Interviewer: The target is a SpoVG family protein from Sulfurihydrogenibium: MKVTQVNLFPFNTGRIGGRVRAVAEVVLDDLILIRDIKLIESKHGGLFLSFPKKRSGNKFVDVVEILENQQLEQIRRAVVDKYKEMMDVKPEENID

The starting minibinder is: SYKKMVSRIISVAKDVINEITDDPDLAEDAKEVIRKAVKLNEGKLSQRIQIKIIEIMLTENGISPFIAFDAAEEISRRLNQ

The two are predicted to dock like this:
């Protein structure tokens, strides 16, 4: 399974002590679109994904779960790489 | 226009907050969070993404995730009428 597209919507809650860095959408094999993925910064500085949940009574349940760890890491890397590219932006600025 | 869309989202969100809680201090805290959420965007955002950011901001500011989720759903419902 391959990540064929990442759409990333950065917003940084770090100024208010929050850990969310972006909302993401990913397309898998040009066939499956997963919306409402959160990019989160851990206490130790790593970036990880939180997949969408819905409310079920007094609980939240996952609506998407990636069952194989290597596939999860592939998705995480694709989102993180896109985020870093956008935060560096500015390849034109770096080429100066 | 994007500015009109954002203004309408904020107006609807404040009304929803007033209706889903009886606690006036919680309601005022939530309304301030909603205004901050609009300021954190990194560009023009769809209505869907803006509502999601409001939900995330409410929970990150200590508001119950159940209140945040219910508010986001009701905001979406009203905006899509």
């Amino acid at each position: 399974m391959k990540v064929t597209q990442v759409n990333l919507f950065p917003f940084n809650t770090g100024r208010i002590g929050g850990r969310v860095r972006a909302v993401a959408e990913v397309v898998l094999d040009d066939l499956i679109l997963i919306r409402d993925i959160k990019l989160i910064e851990s206490k130790h500085g790593g970036l990880f994904l939180s997949f969408p949940k819905k409310r079920s009574g007094n609980k939240f349940v996952d609506v998407v779960e990636i069952l194989e760890n290597q596939q999860l890491e592939q998705i995480r890397r694709a989102v993180v790489d896109k985020y870093k590219e956008m935060m560096d932006v500015k390849p034109e600025e770096n080429i100066d | 226009s994007y500015k009109k869309m954002v203004s309408r989202i904020i107006s609807v969100a404040k009304d929803v907050i007033n209706e889903i809680t009886d606690d006036p201090d919680l309601a005022e805290d939530a309304k301030e969070v909603i205004r901050k959420a609009v300021k954190l965007n990194e560009g023009k955002l769809s209505q869907r993404i803006q509502i999601k950011i409001i939900e995330i901001m409410l929970t990150e500011n200590g508001i119950s995730p159940f209140i945040a989720f219910d508010a986001a759903e009701e905001i979406s419902r009203r905006l899509n009428q």

Designer: Every structure and binding change here is a computational prediction, not an observation.

Interviewer: Binder D70, in helix 4, forms a salt bridge with target R55. If I introduce D70L, does binding go down?

Designer: Yes, predicted binding drops sharply, and no reliable pose emerges. Leucine cannot pair with arginine's charge, so that bridge probably matters. We keep the starting design.

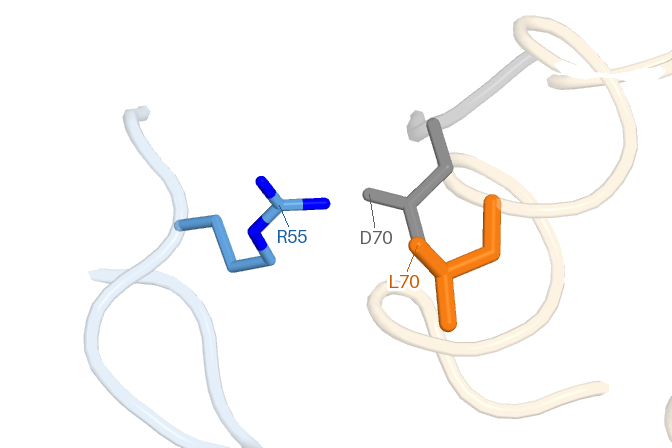
D70L beside target R55, with the old side chain gray, the new one orange and target residues blue. Throughout, dashed lines are the polar contacts of just the one model drawn; a bond that most other predictions lack is treated as absent in the text.

Interviewer: In helix 3, I49 touches target F9 and M57 touches target I16. In helix 4, F66 lies against target R55, N58, K59 and F60. Would ordering I49P/M57F/F66N give me a better binder?

Designer: Yes, a better one by prediction, so all three stay. The binder shifts: P49 still meets F9, F57 grazes target T13, and N66 hydrogen-bonds to R55. Binder L40 and N41 gain backbone hydrogen bonds with target K90 and P10, respectively. The repositioning may help, but no single mutation can take credit.

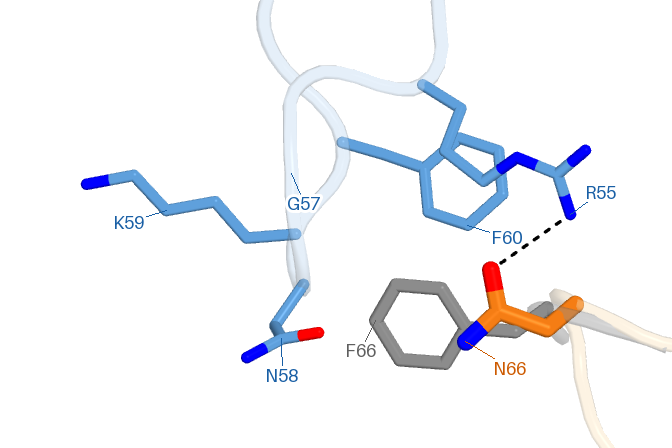
F66N with target R55, G57, N58, K59 and F60.

Interviewer: V33, in helix 2, rests on target T13, and loop residue K44 brushes target F9. Does V33L/K44N strengthen the binder's hold?

Designer: No, predicted binding is much weaker, with no dependable pose. Leucine might crowd T13, though either mutation could be responsible.

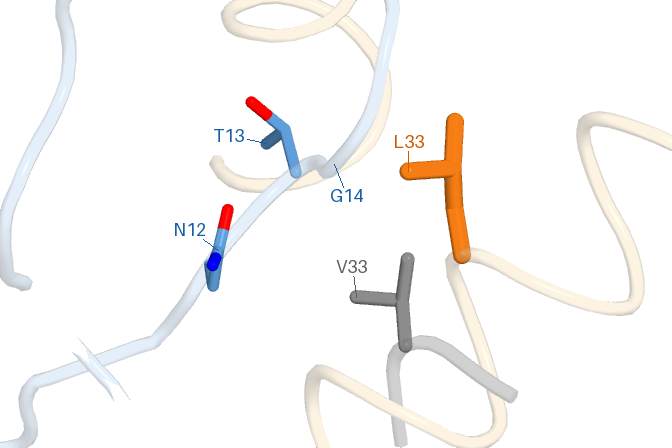
V33L overlaid on the earlier pose, near target N12, T13 and G14.

Interviewer: Binder R35, in helix 2, has no steady contact, while K52, in helix 3, lies against target V23 and D36. With R35E/K52L, does binding go down?

Designer: Yes, steeply in the prediction, which leaves the pose uncertain. Both remove positive charge, but no contacts are available to explain the loss.

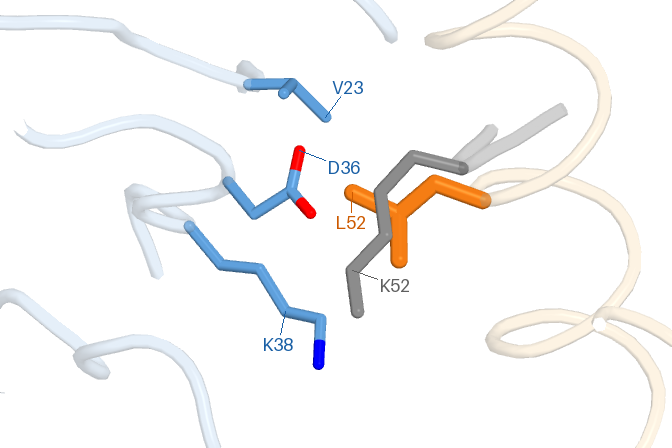
K52L with target V23, D36 and K38.

Interviewer: In helix 4, I67 has no steady partner and F69 touches target R55 and F60. Would I67T/F69V be a better binder to order?

Designer: Yes, it is predicted to be better and becomes the best design so far. V69 keeps both partners, and T67 has none. Binder K36 and E73 gain salt bridges to target D96 and R55, respectively, and F57 reaches target I16. The smaller valine may let the helix settle, though the mutations aren't separated.

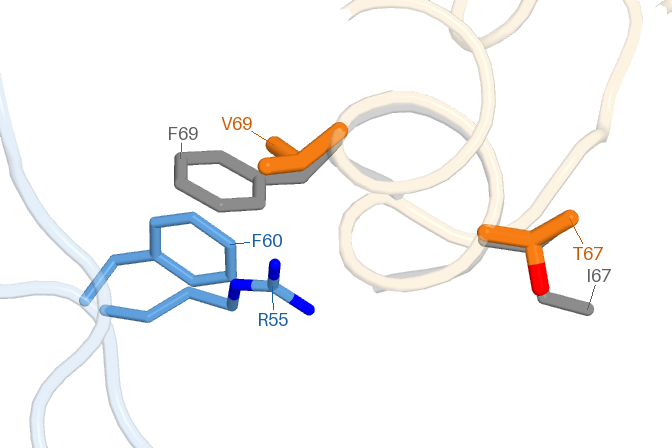
F69V and I67T with target R55 and F60.

Interviewer: K52 still touches target V23 and D36. Does K52L alone strengthen the hold?

Designer: Yes, it strengthens predicted binding, and we keep it. Leucine meets the same residues, although P49 loses target F9. A hydrocarbon side chain probably suits V23 better than a charged one.

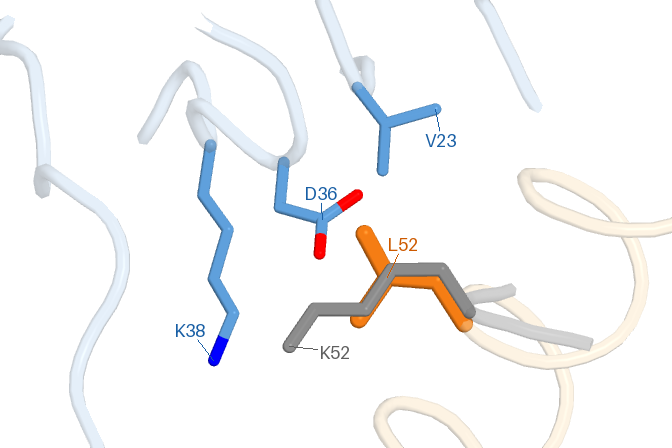
K52L beside target V23, D36 and K38.

Interviewer: R48, in helix 3, forms a salt bridge with target D36 and lies against target R35 despite their like charges. L52 covers target V23 and D36. If I introduce R48V/L52G, does binding go down?

Designer: Yes, predicted binding falls heavily, with no trustworthy pose. Valine cannot make the bridge, while glycine gives up packing and may loosen the helix.

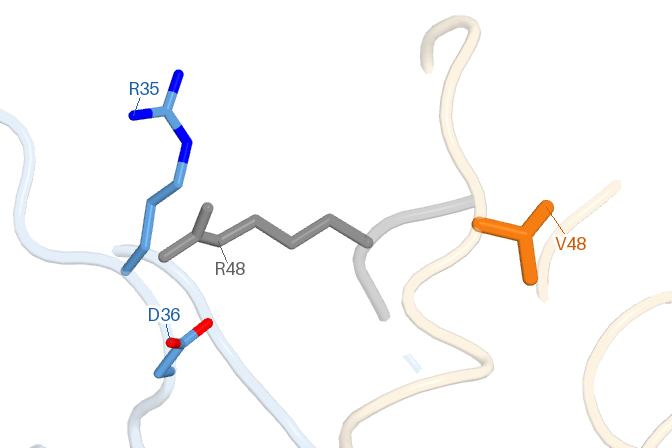
R48V overlaid on the earlier pose, near target R35 and D36.

Interviewer: K39, in helix 2, has no steady contact, R48 pairs with target D36, and E73 with target R55. Would ordering K39F/R48E/E73D give me a better binder?

Designer: No, a far worse one is predicted, without a convincing pose. E48 might suit target R35 but could repel D36, and the shorter D73 may not reach R55. The cause isn't isolated.

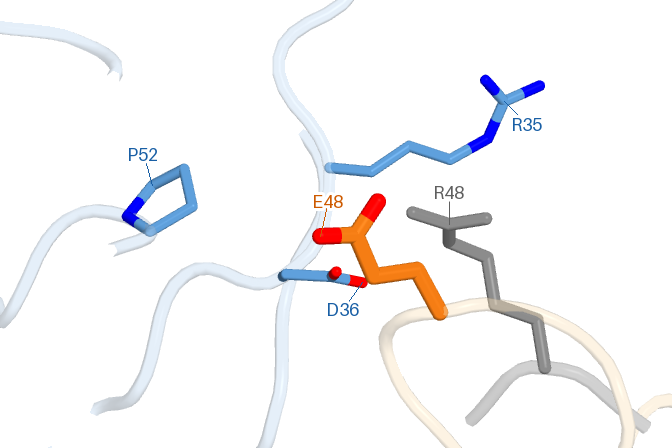
R48E overlaid on the earlier pose, near target R35, D36 and P52.

Interviewer: Binder R35 still has no steady partner. Does R35E alone strengthen the hold?

Designer: Yes, predicted binding improves, making this the best design so far. E35 has no steady partner either, but F57 settles on target T13 and binder N61 hydrogen-bonds to target R15. The effect seems indirect, perhaps through less positive charge near an arginine-rich surface. The R35E/K52L pair that fared badly earlier is now included, with I67T/F69V the only difference, so context appears to matter.

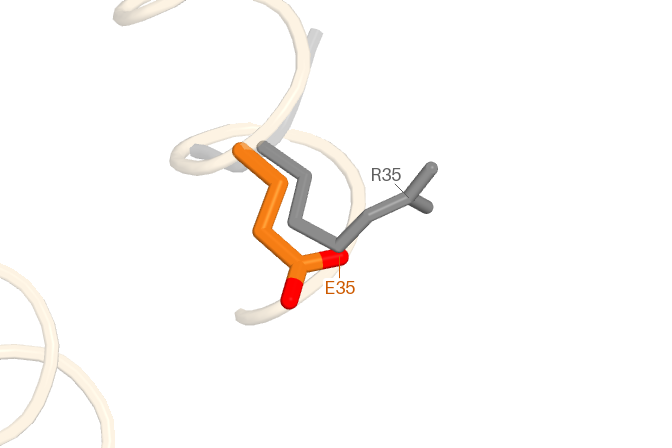
R35E, with no target residue close enough to draw.

Interviewer: F57 rests on target T13, and E73 pairs with target R55. With F57Y/E73S, does binding go down?

Designer: Yes, the predicted drop is large. Y57 only grazes target I16, S73 has no steady contact, and N61 loses its bond to target R15. Two separate patches suffer, and either could explain it.

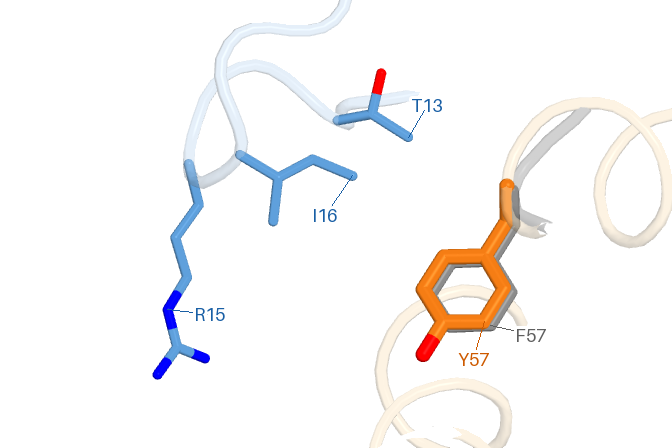
F57Y with target T13, R15 and I16.

Interviewer: D70 and E73 both form salt bridges with target R55. Would D70F/E73L be a better order?

Designer: No, it is predicted to be much worse, and the pose is unresolved. Neither replacement can balance arginine's charge, which fits the D70L result.

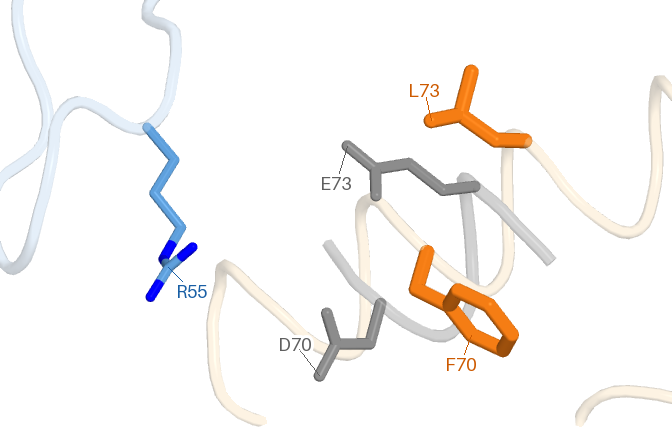
D70F and E73L with target R55.

Interviewer: N41, in helix 2, touches target F9 and hydrogen-bonds to target P10's backbone. Loop residue E42 has no steady contact. Does N41E/E42Q strengthen the hold?

Designer: No, modelled binding gets much weaker. E41 keeps F9 but loses the bond, plausibly because glutamate cannot donate one to a backbone carbonyl. Q42 skims target K90, and binder S46 replaces L45 against F9. The F57 and N61 contacts with target T13 and R15 also disappear.

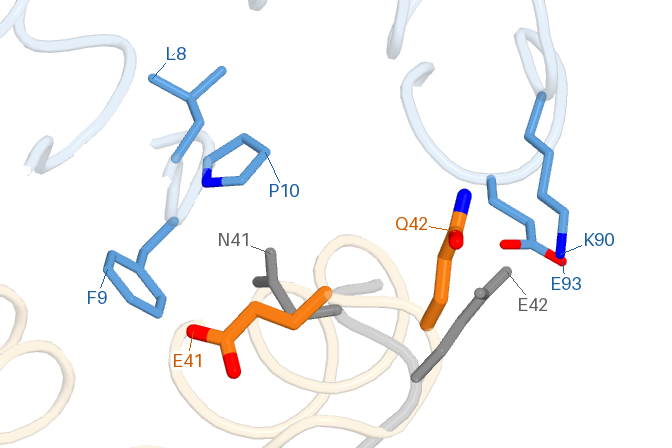
N41E and E42Q with target L8, F9, P10, K90 and E93.

Interviewer: L52 covers target V23 and D36. N66 now only brushes target R55 and F60, while V69 sits against both. If I revert them with L52K/N66F/V69F, does binding go down?

Designer: Yes, predicted binding drops a long way. K52 keeps the same partners, and the phenylalanines spread across target K54, R55, N58, K59 and F60. Yet V33 and F57 leave target T13, and N61 leaves target R15. Bulk on helix 4 may pull the binder off that loop, though K52 also undoes an earlier gain.

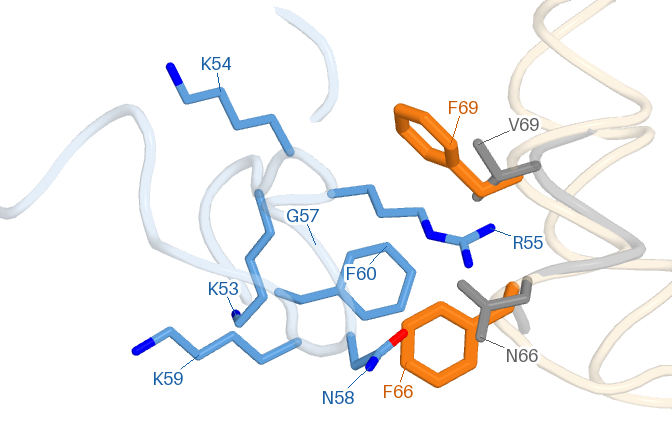
N66F and V69F with target K53, K54, R55, G57, N58, K59 and F60.

Interviewer: K44 just brushes target F9. Would ordering K44M give me a better binder?

Designer: No, a far worse one by prediction. Methionine touches F9 just as lightly, while F57 and N61 lose target T13 and R15. The local contacts don't explain why.

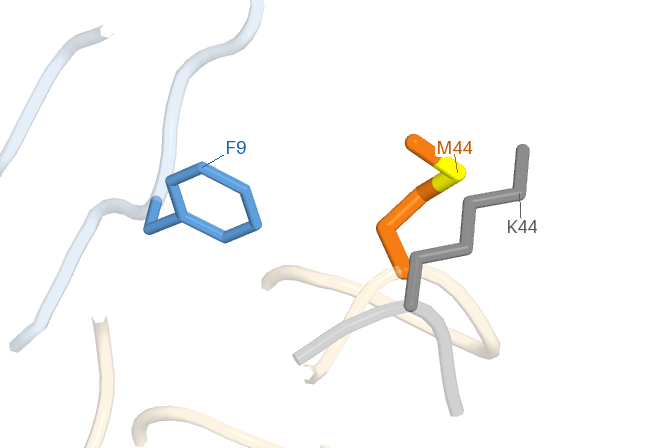
K44M with target F9.

Interviewer: Q50, in helix 3, has no steady partner, and V69 touches target R55 and F60. Does Q50L/V69L strengthen the hold?

Designer: No, predicted binding stays roughly where it was, so we don't adopt it. L50 finds no partner and L69 keeps both, suggesting room for a slightly larger aliphatic side chain.

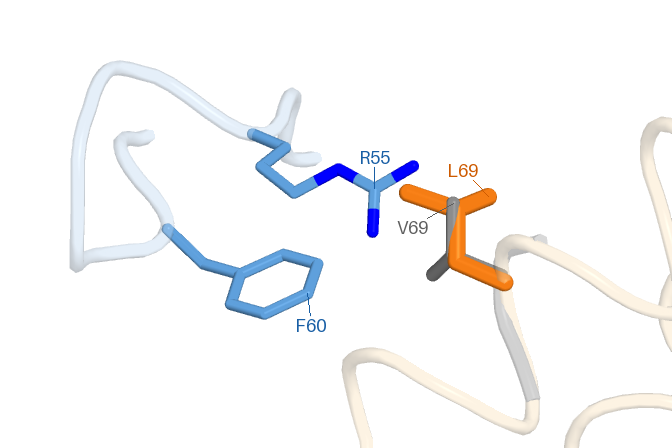
V69L with target R55 and F60.

Interviewer: D29, in helix 2, pairs with target R15, loop residue L45 lies on target F9, and V69 meets target R55 and F60. With D29Y/L45A/V69Y, does binding go down?

Designer: Yes, substantially in the prediction. Y29 and A45 lose their partners, while Y69 keeps its own. The binder shifts, moving V33 from target T13 to F11 and breaking N41's bond to target P10. Lost charge pairing, lost packing and added bulk could each contribute.

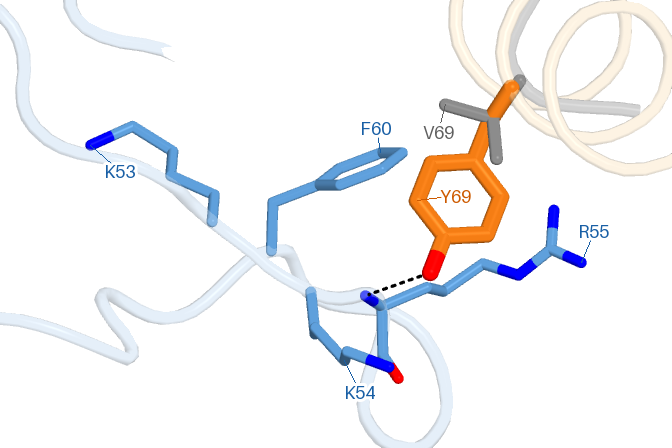
V69Y with target K53, K54, R55 and F60.

Interviewer: I56, in helix 3, nestles against target F11, V20 and K38. Would I56M be a better binder to order?

Designer: No, it is predicted to be much worse. Methionine reaches the same residues, but F57 loses target T13. Isoleucine's branched shape may position this helix better than a flexible chain does.

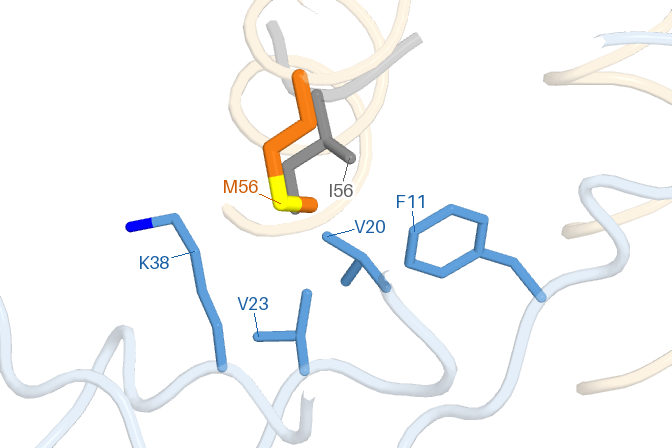
I56M with target F11, V20, V23 and K38.

Interviewer: Which design is best overall?

Designer: The one carrying R35E/I49P/K52L/M57F/F66N/I67T/F69V, predicted to bind far better than the start, with a confident interface.

Its sequence is: SYKKMVSRIISVAKDVINEITDDPDLAEDAKEVIEKAVKLNEGKLSQRPQILIIEIFLTENGISPNTAVDAAEEISRRLNQ

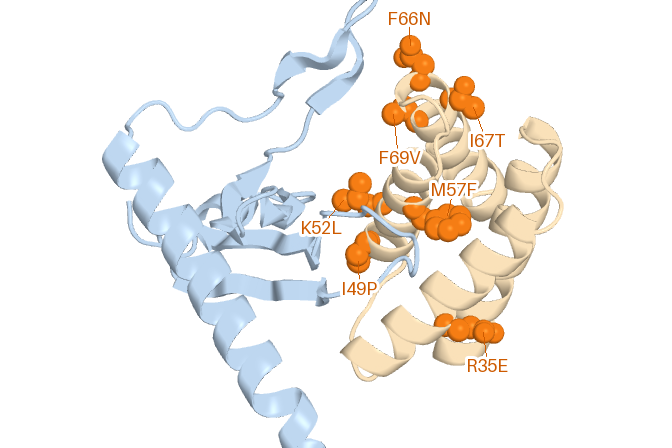
The final complex, with the target pale blue, the binder pale orange and mutated side chains as orange spheres.

Interviewer: What does this target want from a binder?

Designer: The predictions favor hydrophobic binder residues L45, L52, I53 and I56 over target F9, F11, V20 and V23, with P65 and a modest aliphatic residue at 69 against target F60. Around these, they favor matched charges: binder D70 and E73 for target R55, D29 for target R15, and R48 for target D36.

They also favor hydrogen bonds from binder N41 to target P10's backbone, L40 to target K90, and E60 to target T13 and the R19 and V20 backbone. Binder V33, F57 and N61 hold the target's T13 and R15 loop, contacts that often vanish in designs predicted to be weaker.

The predictions argue against stripping the acids facing R55, or using methionine at binder 44 or 56. Less certainly, since these came with other mutations, they discourage replacing R48 or putting aromatics at 66 and 69.